# Minibinder variants against the Martelella DUF3572 domain-containing protein

Target, the DUF3572 domain-containing protein from Martelella: MQNFADPSENPSREHALAVEILVWLSGEPELLNRFSALTGINIGELRALSQSPGFESAMIGFIAGHEPTLMAFCHDCKVKPETVSHAWQKLEYGGQVD

Starting binder: NNDDLKIELGPEDVPLIITVAALYDIKKEKIERRRKRYGLSSEQVEELFVDYIRSQFSHHSELMQRKAVGIIRRRVRAA

Co-folded model of the target and the binder:
């Protein structure tokens, strides 16, 4: 099935967004510490997380769950807040978004 | 250019080092497929990774981009 293809072949919009969040956090020590505190995922585990099925949910959920962080990310990376909220809803409901 | 390799990294750069390692893992299979298909040299493969890293850090400072490039070069050469 196409949706089980190699992630590098046709990355989902959610995967691409998660990568963008990861790169953004790498320059923000305070936010990365907050990410670790909220998710229980240590900095040393981020590489393994990027290869796991929970990667998109962890990255997008962290941004979506705190409005000041969401606004800062969207400003810095030129992403619409609606893009993030839509992606989060899709991940929470298995691709069924109203 | 080896000037990116001369940039000093400190403990504050550990998140960047880990992030670049994650980006390497994400891209390595696609770049390896290109290596095989086109018979690329080790230097050409390294530049493909560098180009990818620069694209991912395009919204960041020049210093951070240079640090990220230095890190990916070290990683690719060690692999």

All structures and binding effects described here are computed predictions, not measurements.

## Step 1: L to P at position 16

Carrying L to P at position 16, the binder is predicted to hold the target more weakly than the starting design, which is the first baseline. Binder L16 sits in helix 1 and only grazes target S26, and with proline there the complex has no reliably predicted arrangement. There is little contact to lose, so the cost may lie in the backbone: proline lacks the amide hydrogen that helical hydrogen bonding uses. L16 stays.

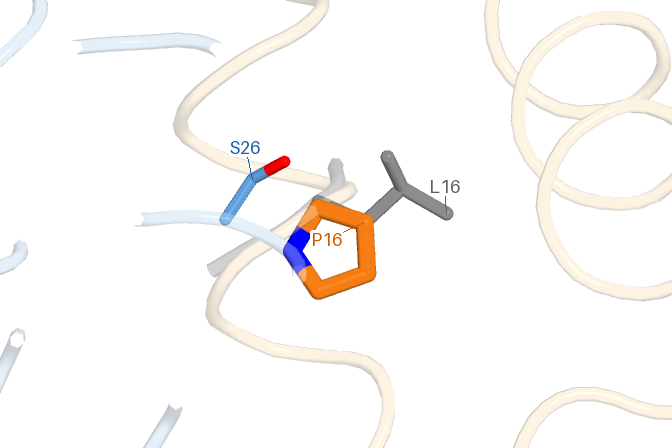
L to P at binder position 16 beside target S26, with the old side chain in gray, the new one in orange and the target residue in blue. Dashes in these pictures mark polar contacts in a single prediction; a bond that most other predictions lack is treated as absent in the text.

## Step 2: A to D at position 22

The change is A to D at position 22, and the predicted verdict is a large loss. Binder A22, in helix 1, rests against target R47, while the variant cannot be placed on the target with confidence. Aspartate might seem a natural partner for arginine, but a spot that suits a methyl group probably offers too little room or water for a carboxylate. A22 stays.

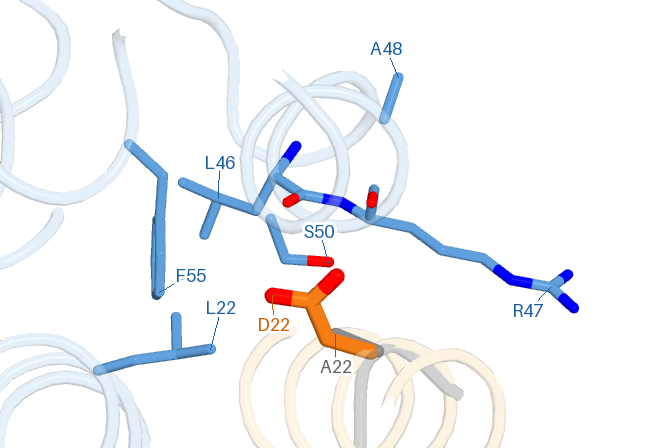
A to D at binder position 22, laid onto the baseline's pose, among target L22, L46, R47, A48, S50 and F55.

## Step 3: P to W at position 15

In silico, P to W at position 15 should lower affinity for the target. Binder P15, in helix 1, lies against target L32, and the tryptophan variant has no dependable binding mode. Both side chains can make nonpolar contact with leucine, so the likely difficulty is the much greater size of the indole ring. The baseline keeps P15.

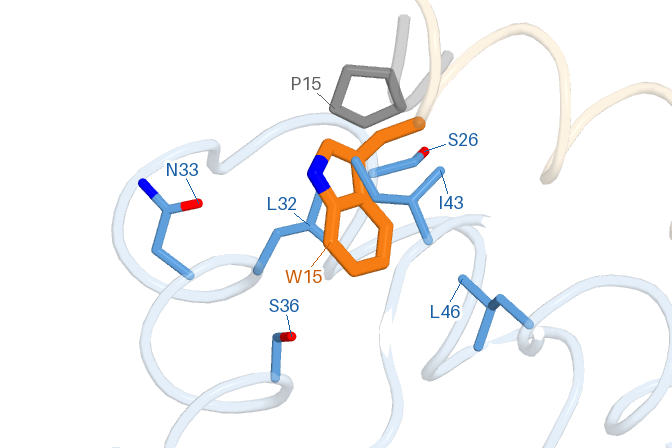
P to W at binder position 15, with target S26, L32, N33, S36, I43 and L46.

## Step 4: L to D at position 16 and D to L at position 25

The variant with L to D at position 16 and D to L at position 25 is computed to be strongly detrimental. In the baseline, binder L16 brushes target S26, while binder D25 lies against target R47 and Q51 and forms a salt bridge with R47. The variant's placement is uncertain. Leucine cannot make that bridge, and aspartate at 16 puts a charge where helix 1 had a hydrophobic residue. Either change could be responsible, and neither is kept.

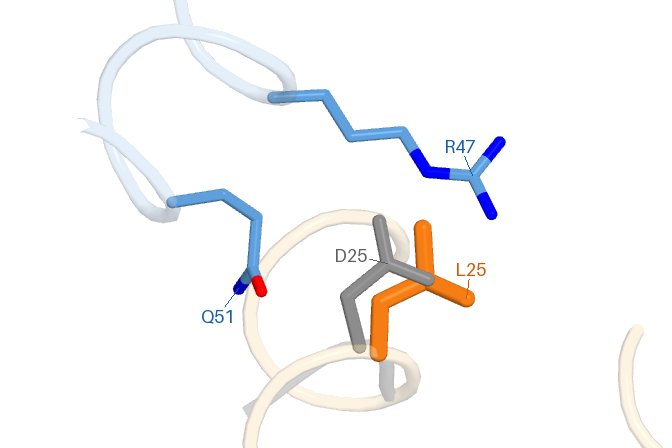
D to L at binder position 25, laid onto the baseline's pose, with target R47 and Q51.

## Step 5: I to Q at position 26

With I to Q at position 26, the modelled interaction is far weaker than the baseline's. Binder I26, in helix 1, sits against target H15, and no trustworthy pose emerges with glutamine. A flexible polar amide is presumably a poor substitute for the hydrophobic surface that isoleucine offers the histidine. I26 stays.

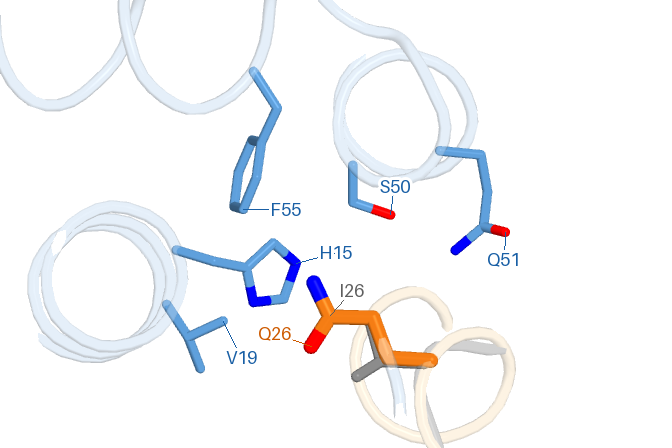
I to Q at binder position 26, laid onto the baseline's pose, with target H15, V19, S50, Q51 and F55.

## Step 6: D to E at position 25

For D to E at position 25, the computed verdict is a large loss. Glutamate keeps the charge that binder D25 uses to pair with target R47, yet the variant has no well-defined position on the target. One extra methylene may be enough to spoil the fit against target R47 and Q51, which suggests that reach matters here as well as charge. D25 stays.

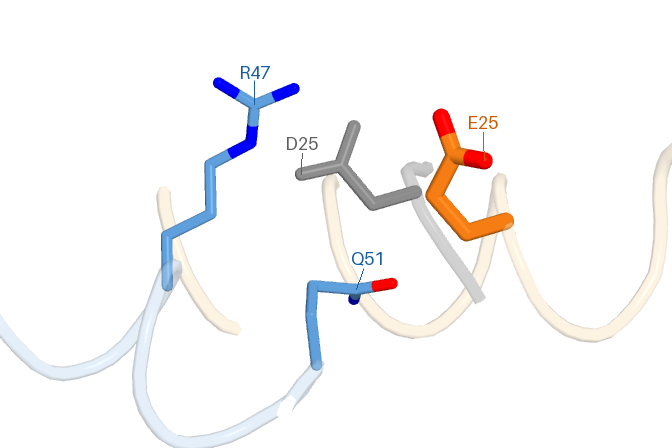
D to E at binder position 25, with target R47 and Q51.

## Step 7: H to R at position 60 and M to R at position 64

In silico, H to R at position 60 together with M to R at position 64 should reduce affinity. Binder H60, in a loop, contacts target V23, and binder M64, in helix 3, covers target S26 and G27. The variant is not placed firmly enough to read new contacts. Two long, charged side chains plausibly suit this uncharged patch poorly, though their effects cannot be separated. Both changes are dropped.

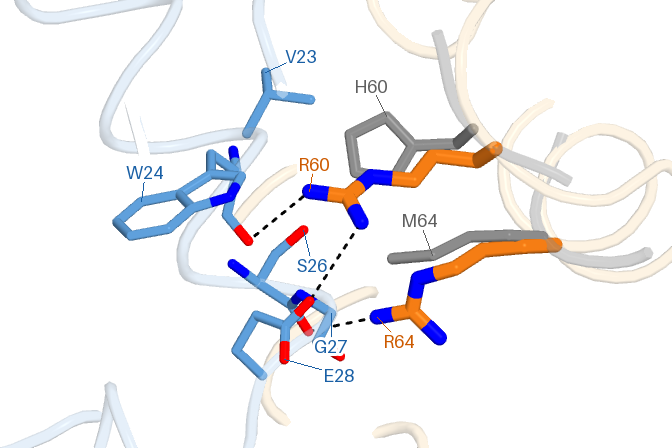
H to R at binder position 60 and M to R at position 64, with target V23, W24, S26, G27 and E28.

## Step 8: R to Q at position 75

R to Q at position 75 is predicted to be strongly beneficial. Binder R75, in helix 3, holds a positive charge close to that of target R47, whereas the neutral Q75 only skims that residue. Relief of repulsion is the likely explanation, since glutamine adds almost no contact. The gain comes even though binder M64 loses its packing against target S26 and G27 in this model. This variant becomes the baseline.

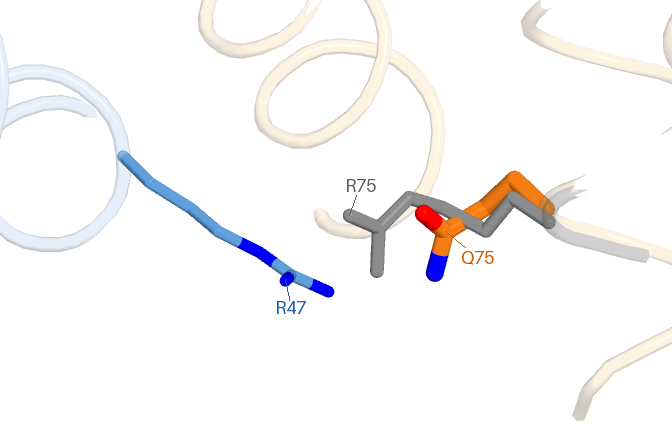
R to Q at binder position 75, with target R47.

## Step 9: T to V at position 19

Carrying T to V at position 19, the binder forms a stronger predicted interaction than the baseline does. Both side chains reach from helix 1 to the same target residues, L22, V23 and S26. Valine has nearly the shape of threonine, with a methyl in place of the hydroxyl, so it probably matches this mostly hydrophobic surface better without needing more room. The change joins Q75 in the baseline.

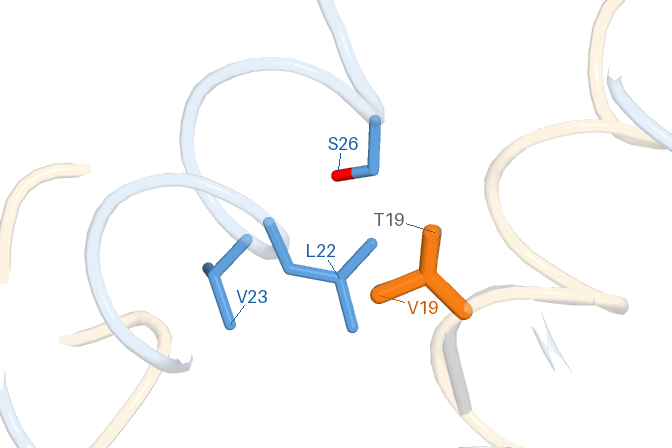
T to V at binder position 19, with target L22, V23 and S26.

## Step 10: Q to R at position 75

The change is Q to R at position 75, and the modelled verdict is a loss. The light touch of binder Q75 on target R47 gives way to two positive charges close together again. This agrees with step 8 and suggests that the repulsion still matters with valine at binder position 19. Q75 stays.

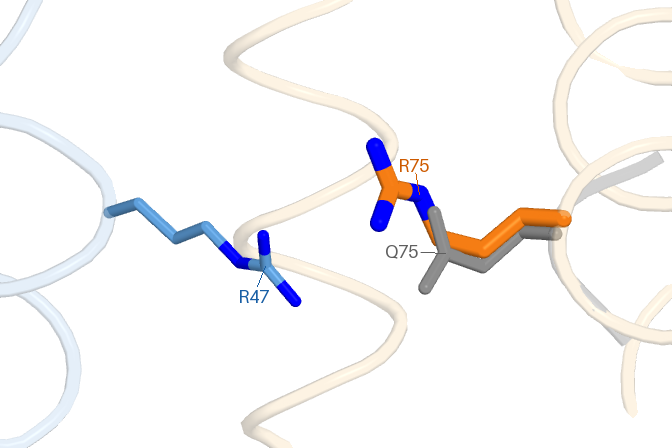
Q to R at binder position 75, with target R47.

## Step 11: H to W at position 60

In silico, H to W at position 60 should lower affinity. Binder H60 contacts target V23, and tryptophan extends that contact to target W24. Elsewhere, binder D25 gains a backbone hydrogen bond with target Q51, while binder V19 loses its packing against target V23. The contacts alone do not explain the loss, although a large, rigid ring may be awkward to accommodate in this loop. The change is not kept.

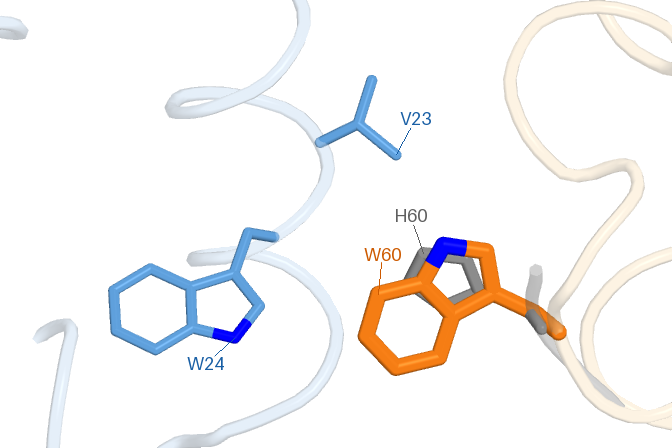
H to W at binder position 60, with target V23 and W24.

## Step 12: E to G at position 29 and H to M at position 60

The pairing of E to G at position 29 with H to M at position 60 is computed to be beneficial. Binder position 29, in helix 1, makes no consistent target contact as either residue. Binder M60 lies against target V23 and W24, where histidine reached only V23. Binder R33 also gains a hydrogen bond to target S8, and binder V19 loses its packing against target V23.

Tryptophan reaches the same two target residues in step 11 and fares worse, so touching W24 is not a sufficient explanation. Flexible methionine may fit the patch more easily, or removing binder E29 may free R33 to turn toward the target. Neither change is tested alone, and both enter the baseline.

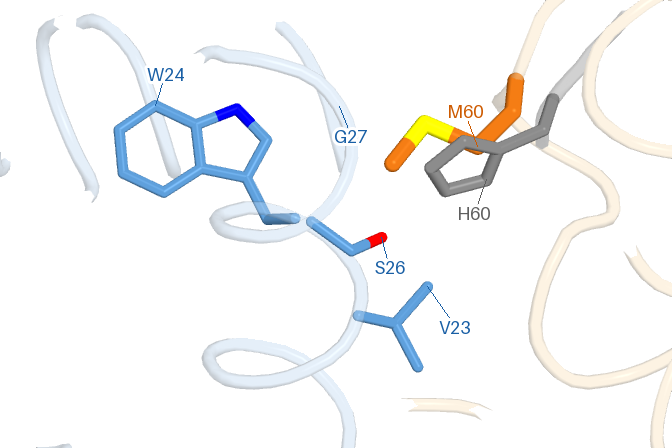
H to M at binder position 60, with target V23, W24, S26 and G27.

## Step 13: S to R at position 58

With S to R at position 58, the binder is expected to grip the target more tightly than the baseline does. Binder S58, in a loop, has no lasting contact with the target, whereas the longer, positive arginine forms a salt bridge with target E20. Binder H59 also gains a hydrogen bond to the backbone of target C77, and binder I26 settles back against target H15. The new charge pair is the most direct explanation, perhaps helped by these adjustments. R58 is carried forward.

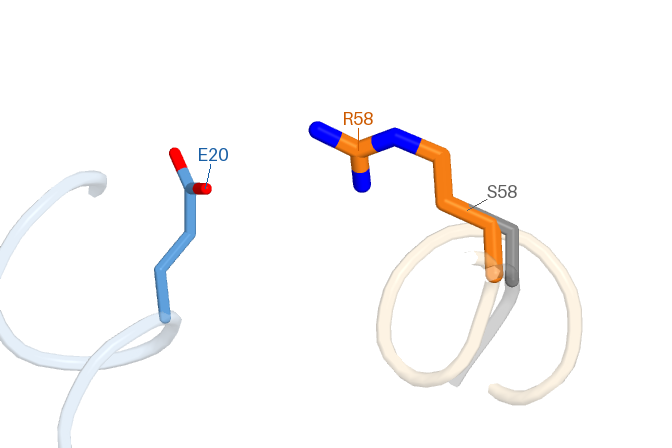
S to R at binder position 58, with target E20.

## Step 14: L to Q at position 23

For L to Q at position 23, the predicted verdict is a large loss. In this baseline, binder L23 in helix 1 makes only glancing contact with target V19 and V23, and glutamine does the same. The losses appear elsewhere, as binder I26 leaves target H15 and binder Q56 leaves target V19. Leucine may support the surrounding hydrophobic packing in a way that a polar amide cannot. L23 stays.

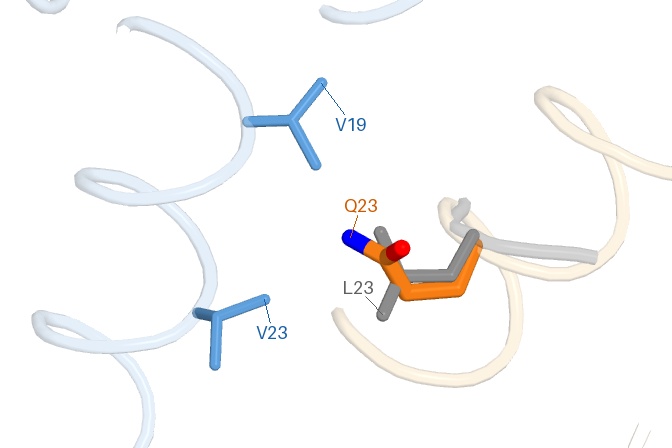
L to Q at binder position 23, with target V19 and V23.

## Step 15: F to K at position 57

In silico, F to K at position 57 should sharply lower affinity. Binder F57, in helix 2, rests on target V23, while lysine finds no stable partner. Binder Q56 shifts from target V19 to V23, binder I26 loses target H15, and binder H59 loses its hydrogen bond to the backbone of target C77. A charge beside this hydrophobic patch appears to unsettle the wider interface. F57 stays.

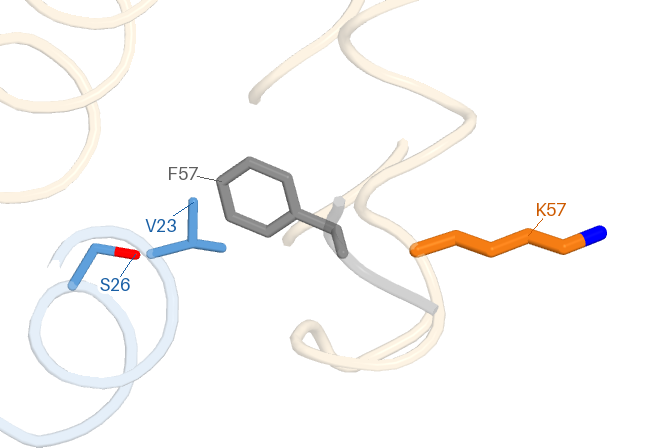
F to K at binder position 57, with target V23 and S26.

## Step 16: I to Y at position 26

I to Y at position 26 is predicted to be of little consequence. Tyrosine keeps the contacts of binder I26 with target H15 and S50, reaches target V19 and hydrogen bonds to the backbone of S50. Binder P15 and I18 gain packing against target S26 and R47 respectively, while binder D25 and Q56 lose theirs against target R47 and V19. These shifts may roughly cancel. Unlike the glutamine of step 5, tyrosine offers a broad nonpolar surface, which could be why it is tolerated. The baseline keeps I26.

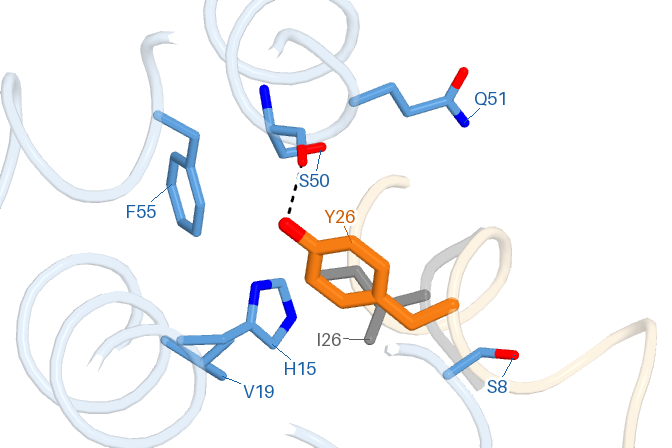
I to Y at binder position 26, with target S8, H15, V19, S50, Q51 and F55.

## Step 17: F to A at position 57

Carrying F to A at position 57, the binder forms a modelled interaction that about matches the baseline's. Alanine scarcely reaches target V23, where binder F57 makes full contact. Binder I26, M60 and M64 also lose their packing against target H15, W24 and S26 respectively, and the contacts do not show why all this costs so little. Since the ring can be spared, the loss in step 15 probably comes from introducing lysine. The baseline keeps F57.

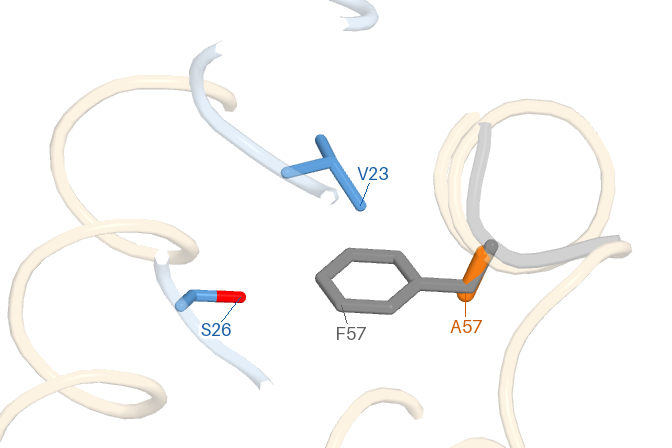
F to A at binder position 57, with target V23 and S26.

## The resulting design

The best design overall is the baseline set in step 13: NNDDLKIELGPEDVPLIIVVAALYDIKKGKIERRRKRYGLSSEQVEELFVDYIRSQFRHMSELMQRKAVGIIRRQVRAA

It carries T to V at position 19, E to G at position 29, S to R at position 58, H to M at position 60 and R to Q at position 75. It is predicted to bind far better than the starting design, and its interface is modelled with confidence. In this model, binder R33 forms a salt bridge with target E9, binder V19 contacts target V23 as well as L22 and S26, and binder M64 lies against target S26 and G27.

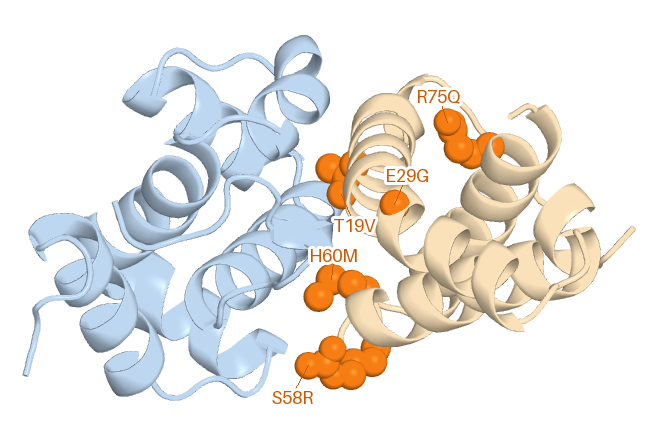
The whole final complex, with the target in pale blue, the binder in pale orange and the side chains that differ from the start as orange spheres.

## What this target wants from a binder

The predictions favor nonpolar side chains over the target helix that bears V19, L22, V23 and W24. On the binder, that means valine at 19, leucine at 23, and phenylalanine or alanine at 57. Methionine at 60 also serves, though it is seen only alongside glycine at 29. Binder position 26 takes isoleucine or tyrosine against target H15, and the compact proline at 15 suits target L32.

Charge is favored at specific places. Around target R47, the models prefer a small alanine at binder position 22, aspartate at 25 for the salt bridge, and neutral glutamine at 75. Target E20 is well met by arginine at binder position 58.

On the binder, the predictions argue against arginine at 75, aspartate at 22, lysine at 57, glutamine at 23 or 26, tryptophan at 15 or 60, proline at 16 and even the conservative glutamate at 25. Arginines at 60 and 64 are disfavored as a pair, as is aspartate at 16 combined with leucine at 25.